Researcher: The target is an archaeal hydrogenase formation chaperone of the HypC/HybG/HupF family.

Target sequence: MCLAYPGKVVELKNKGAVALVDYGNQQREASNVLMHAKPGQWVLVQQKVIVQTLSKKEALESLDAWSEAAKEETKES

Starting minibinder: HVERYISIVEEARRELGLPKPSEKELEVYRVLFRAVEEKLKSGKEEELLMFLLKDGDRRYILIMKITKKRARIRIYDKNKGRIVRVMNFNLN

Structure prediction before any mutation:
Amino acid sequence: MCLAYPGKVVELKNKGAVALVDYGNQQREASNVLMHAKPGQWVLVQQKVIVQTLSKKEALESLDAWSEAAKEETKES
Amino acid sequence: HVERYISIVEEARRELGLPKPSEKELEVYRVLFRAVEEKLKSGKEEELLMFLLKDGDRRYILIMKITKKRARIRIYDKNKGRIVRVMNFNLN
Repeated sequence: MCLAYPGKVVELKNKGAVALVDYGNQQREASNVLMHAKPGQWVLVQQKVIVQTLSKKEALESLDAWSEAAKEETKES
Repeated sequence: HVERYISIVEEARRELGLPKPSEKELEVYRVLFRAVEEKLKSGKEEELLMFLLKDGDRRYILIMKITKKRARIRIYDKNKGRIVRVMNFNLN
């Protein structure tokens, strides 16, 4: 299962329809047809699609929420 | 079930006192939930989605877990630093 991780757009491809997104340890392509993000912007990617642009603060907040969600997932059965 | 998943997110937004989703937000939901439905039909046991929501200075993250039979939303309040709501839905 691939959960949402914030990343930073480093390059646009296919006339802007595809973005290369950097997550720190790897880079992956995502569709950019919904949000039209630009290089340097932080984004949230789900299902290989950029679904939200984020400020740096918001990107860090989603990492915190992710960590809390992982703790709650191990509690729920 | 795309429309059902959207209605669940709409209910969670109402619980937080948030306005109805914008047309852009609905477009995003449709794309995500179609992908989820396809994966569940292909045999995936569950999918997890995260929605970042803002209401003035309040920040919420909805963490939505979807199986063929159930959907669960946990609402994380960034200002409080904890989950403040859990909602469960039967999909049958």

All structures and binding effects here are predicted, not measured.

What is the expected effect of changing binder isoleucine 61 to histidine and lysine 78 to valine?

Modeller: Binding is expected to improve, making this the current lead. On the binder's second strand, His61 keeps the contact with target Ala65 and adds Ser62. Loop residue Val78 rests against target Glu61, as the lysine did. Neither mutation can be credited alone.

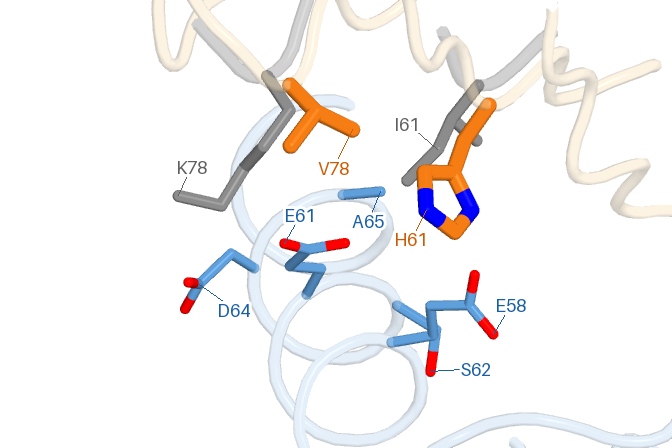
Isoleucine 61 to histidine and lysine 78 to valine near target Glu61, Ser62 and Ala65, with old side chains gray, new ones orange and target residues blue. Dashes in these pictures mark polar contacts in a single prediction; the discussion ignores those that don't recur across predictions.

Researcher: With alanine 35 to valine and arginine 74 to glutamate, does the binder hold on as well?

Modeller: No, it is predicted to hold less well, so the lead stays. Val35 still meets target Gln47. On the third strand, Glu74 loses arginine's salt bridge to target Glu76 and its packing on Glu73. An acidic side chain probably suits this glutamate-rich helix poorly.

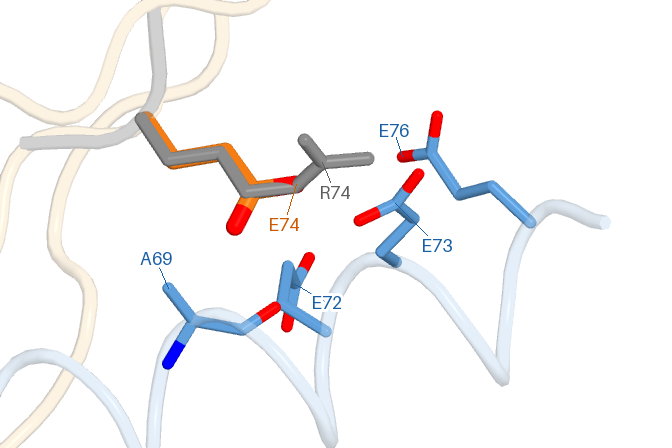
Arginine 74 to glutamate beside target Glu72, Glu73 and Glu76.

Researcher: Does binding go down with lysine 24 to leucine and arginine 74 to tyrosine?

Modeller: No, predicted binding goes up, and both mutations are kept. Leu24, on the second helix, gives up a hydrogen bond to the backbone of target Leu34 but still touches Met35. Tyr74 loses the salt bridge yet covers target Ala69, Glu72 and Glu73, suggesting that a broad ring can stand in for positive charge.

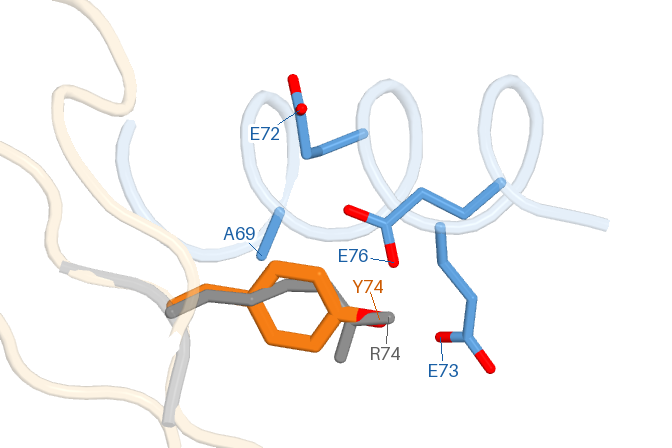
Arginine 74 to tyrosine beside target Ala69, Glu72 and Glu73.

Researcher: How do leucine 48 to methionine and leucine 49 to proline affect recognition?

Modeller: Recognition suffers in the model, and the mutant is dropped. Met48 keeps target Trp66 but loses Met1 and Leu3. Leu49 hardly reaches the target, but proline lacks a backbone amide hydrogen and may distort this first strand, which bonds to the target's backbone.

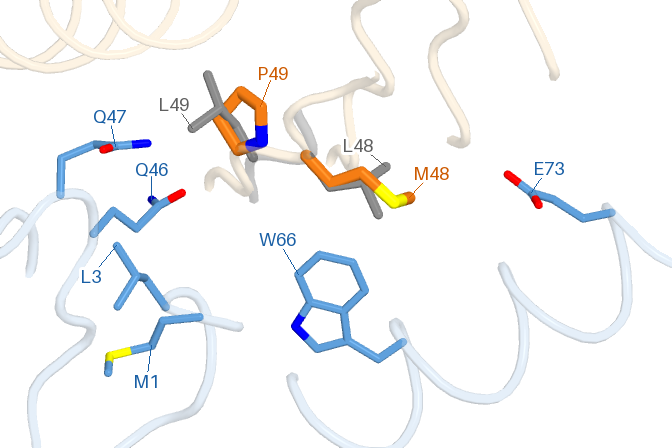
Leucine 48 to methionine and leucine 49 to proline near target Met1, Leu3 and Trp66.

Researcher: What should leucine 32 to valine and phenylalanine 51 to methionine do?

Modeller: Little change in binding is expected, and the lead stands. Leu32, on the second helix, sits against target Gln46, Gln47 and Val51, which the shorter valine only grazes. Either residue at 51 just brushes target Gln52. A smaller nonpolar side chain seems tolerable at 32.

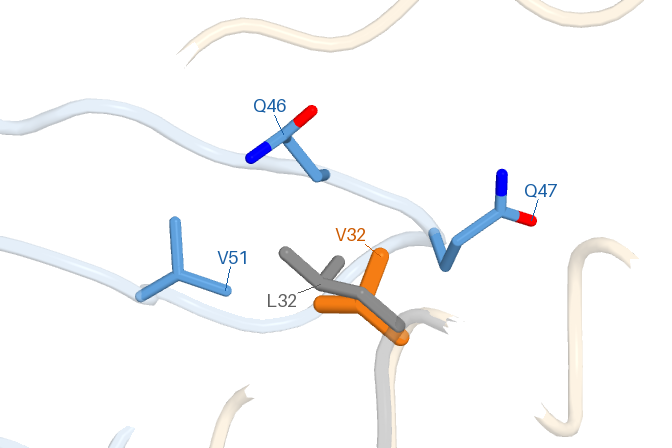
Leucine 32 to valine facing target Gln46, Gln47 and Val51.

Researcher: Does the grip survive valine 28 to methionine and methionine 50 to arginine?

Modeller: The predicted grip weakens, so neither is kept. Met28 extends from target Val51 to Leu34 and Gln52. Arg50 gains hydrogen bonds to target Ala4 and Ser62 but loses methionine's packing on Trp66. Placing a charge in this largely nonpolar pocket may cost more than those bonds repay.

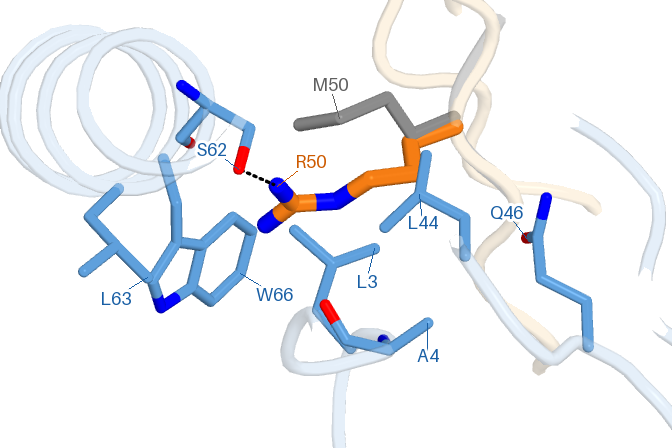
Methionine 50 to arginine among target Ala4, Leu44, Ser62 and Trp66.

Researcher: Does binding fall with valine 31 to tryptophan and leucine 32 to histidine?

Modeller: Yes, it is predicted to fall sharply, and the lead is unchanged. Trp31 trades valine's contact with target Leu34 for Gln46, Gln47 and Val51, Leu32's former partners. His32 retains only Gln46, with a hydrogen bond. Binder residues 24, 28 and 39 also lose contacts, suggesting that the added bulk displaces the helix.

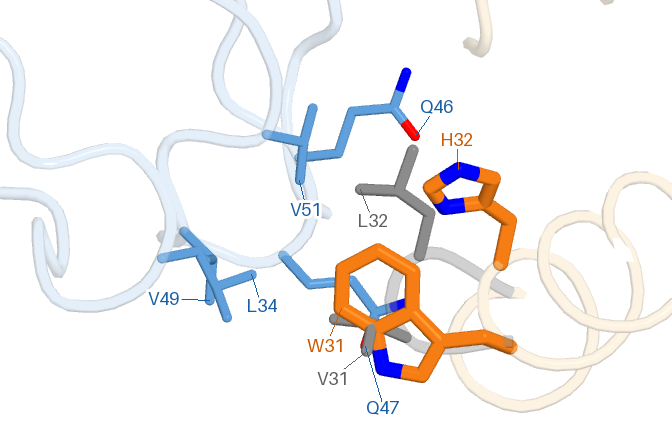
Valine 31 to tryptophan and leucine 32 to histidine near target Leu34, Gln46, Gln47 and Val51.

Researcher: How is recognition with leucine 32 to glutamine and leucine 52 to methionine?

Modeller: Modelled recognition is poorer, so both leucines stay. Gln32 keeps leucine's partners and adds hydrogen bonds to target Gln46. Met52 shifts from target Glu58 to Leu44, Leu54 and Ser62, losing the backbone hydrogen bond to Gln52. That loss, or the polarity at 32, could be responsible.

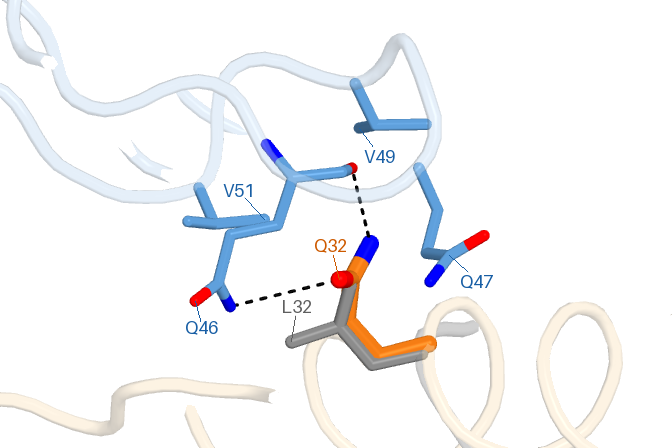
Leucine 32 to glutamine beside target Gln46, Gln47 and Val51.

Researcher: What is expected from leucine 49 to alanine and phenylalanine 51 to leucine?

Modeller: Weaker binding is expected, and the mutant is set aside. Neither position makes much target contact before or after, yet binder Leu32 loses target Gln47 and Val51. The original side chains may support the binder's helix from within its fold.

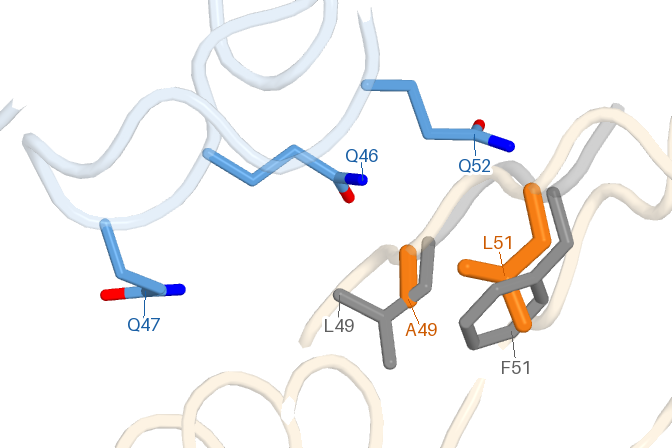
Leucine 49 to alanine and phenylalanine 51 to leucine near target Gln46, Gln47 and Gln52.

Researcher: Does it hold as well with glutamate 47 to methionine and methionine 50 to glutamine?

Modeller: Yes, about as well by prediction, so the lead remains. Met47, on the first strand, loses the hydrogen bond to target Gln47. Gln50 gives up target Ser62 but keeps Leu44, Trp66 and the backbone bond to Gln46, and adds a hydrogen bond to Trp66. Being neutral and near methionine's size may let it fit.

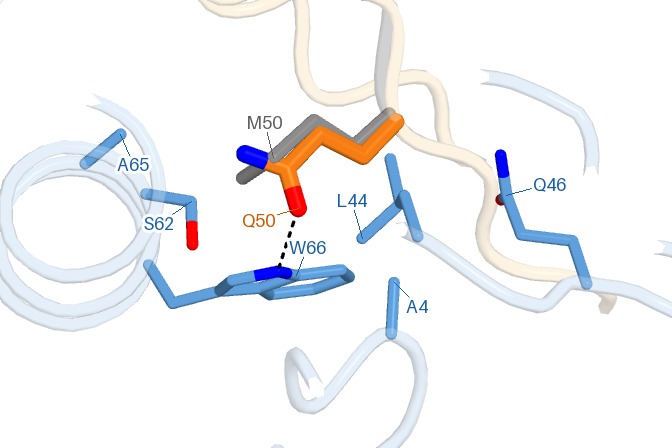
Methionine 50 to glutamine among target Leu44, Gln46 and Trp66.

Researcher: Does binding drop with leucine 49 to tyrosine and isoleucine 83 to tryptophan?

Modeller: Yes, predicted binding drops steeply, and both are discarded. In the lead, Leu49 is mostly clear of the target, while Ile83, on the fourth strand, lies against target Glu68, Ala69 and Glu72. The mutant has no reliable docked arrangement, so crowding by the larger rings is only a guess.

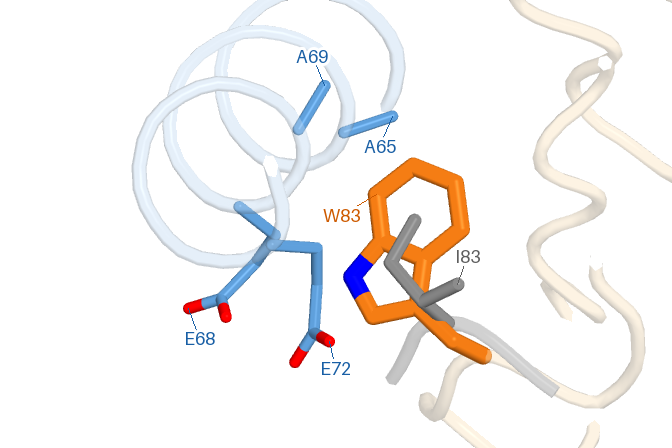
Isoleucine 83 to tryptophan near target Glu68, Ala69 and Glu72.

Researcher: What happens to recognition with histidine 61 to valine and tyrosine 76 to tryptophan?

Modeller: It declines in the model, and the lead holds. Val61 keeps target Ala65 but loses Ser62. Trp76 covers target Asp64, Ala65 and Glu68, as tyrosine does, while binder Ile83 and Val86 each lose a contact. Valine may be too short, or tryptophan may disturb its neighbours.

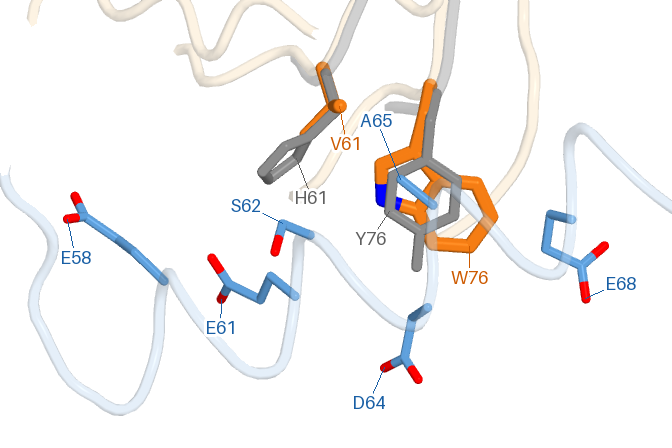
Histidine 61 to valine and tyrosine 76 to tryptophan near target Ser62, Asp64, Ala65 and Glu68.

Researcher: What is the expected effect of leucine 48 to serine and histidine 61 back to isoleucine?

Modeller: Binding should strengthen, according to the prediction, and this becomes the current lead. Ser48 keeps target Trp66 while losing Met1 and Leu3. Ile61 swaps target Ser62 for Glu61, still touching Ala65, and binder Tyr76 gains a hydrogen bond to target Asp64. The contacts do not clearly explain the gain, but histidine appears dispensable.

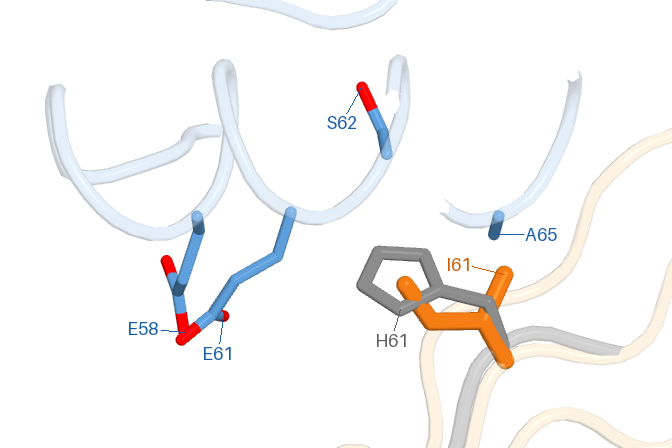
Histidine 61 to isoleucine beside target Glu61, Ser62 and Ala65.

Researcher: Does the hold persist with glutamate 46 to lysine and tyrosine 74 to isoleucine?

Modeller: It is predicted to loosen, so neither carries forward. Lys46, in a loop, removes a like-charge pairing with target Glu73 but scarcely reaches it. Ile74 keeps only target Ala69, losing tyrosine's packing on Glu72 and Glu73 and its hydrogen bond to Glu76. The lost coverage probably outweighs any charge relief.

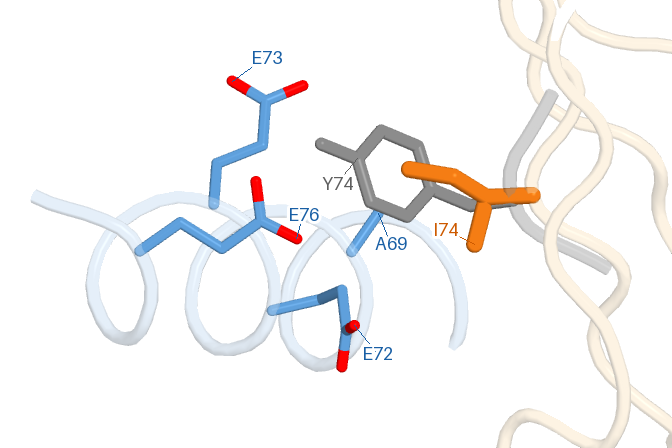
Tyrosine 74 to isoleucine beside target Ala69, Glu72, Glu73 and Glu76.

Researcher: Does binding go down with valine 36 to leucine and arginine 72 to lysine?

Modeller: No, predicted binding stays about level, and the lead is retained. On the second helix, Val36 skims target Gln47, and leucine finds no lasting contact. Lys72 packs less than arginine but preserves the salt bridge to target Glu76, so either positive residue seems adequate.

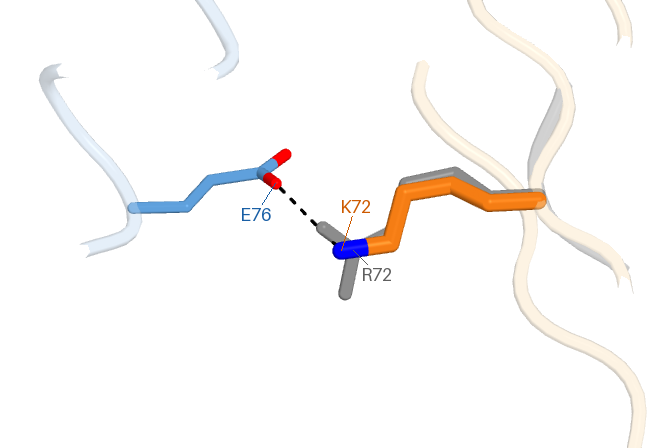
Arginine 72 to lysine facing target Glu76.

Researcher: How do leucine 32 to tyrosine and tyrosine 74 to proline affect recognition?

Modeller: Modelled recognition suffers badly, and the mutant is dropped. Tyr32 hydrogen-bonds to target Gln46 but loses Gln47, and Pro74 touches only target Ala69. Binder Leu52 also loses its backbone bond to target Gln52. Bulk on the helix and proline in a strand may each unsettle the interface.

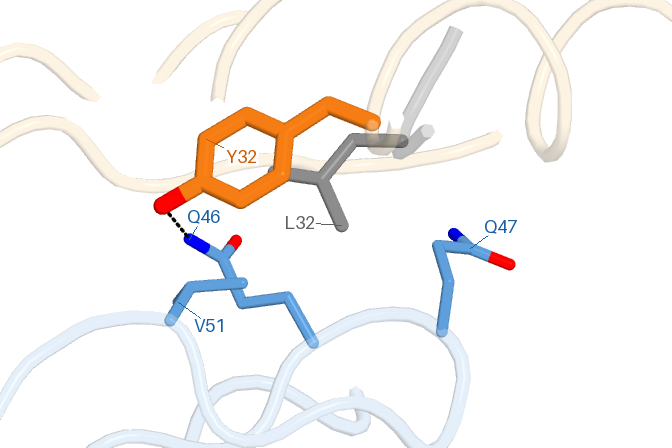
Leucine 32 to tyrosine beside target Gln46, Gln47 and Val51.

Researcher: What should glutamate 47 to methionine and valine 78 to alanine do?

Modeller: They are expected to enhance binding, and both are kept. Met47 forfeits the hydrogen bond to target Gln47, and Ala78 nearly leaves target Glu61. Elsewhere, binder Leu52 gains packing on target Leu54 and Glu58, and binder Lys54 regains a salt bridge to Glu58. Since Met47 gave no net gain alongside Gln50, the benefit may be indirect and depend on context.

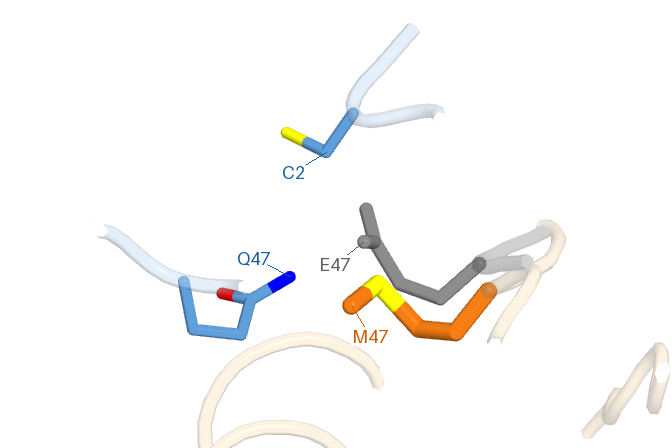
Glutamate 47 to methionine near target Cys2 and Gln47.

Researcher: Which design is best overall?

Modeller: That last mutant, which has a confidently modelled interface and is predicted to bind far better than the start. It carries Leu24, Met47, Ser48, Tyr74 and Ala78.

Final sequence: HVERYISIVEEARRELGLPKPSELELEVYRVLFRAVEEKLKSGKEEMSLMFLLKDGDRRYILIMKITKKRARIYIYDANKGRIVRVMNFNLN

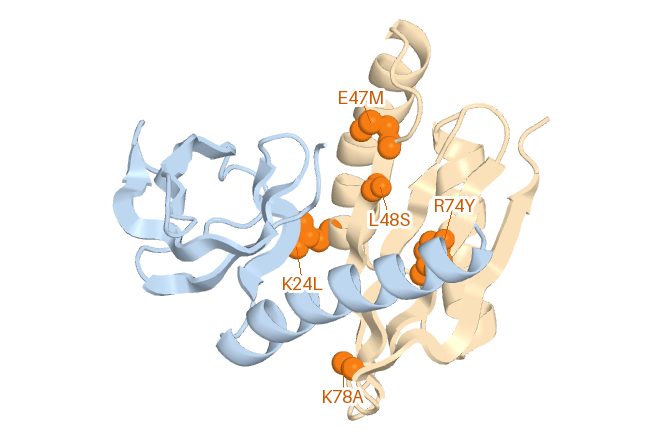
The final complex, with the target pale blue, the binder pale orange and side chains that differ from the start as orange spheres.

Researcher: What does this target want from a binder?

Modeller: With the caution that every mutation was paired, the predictions favor a first strand whose residues 50 and 52 make backbone bonds to target Gln46 and Gln52. Position 50 suits a neutral, flexible side chain against target Leu44 and Trp66. On the binder's helix, they favor modest nonpolar residues at 28 and 32, facing target Val51.

Along the target's acidic helix, they favor isoleucines at binder positions 61, 63 and 83 over the alanines, tyrosines at 74 and 76, and positive residues at 54, 59, 65 and 72, paired with target Glu58, Glu61, Glu73 and Glu76.

They disfavor strand prolines, bulky rings at 31, 32 and 83, arginine at 50, short or acidic residues at 74, and replacing Leu49, even though it hardly meets the target.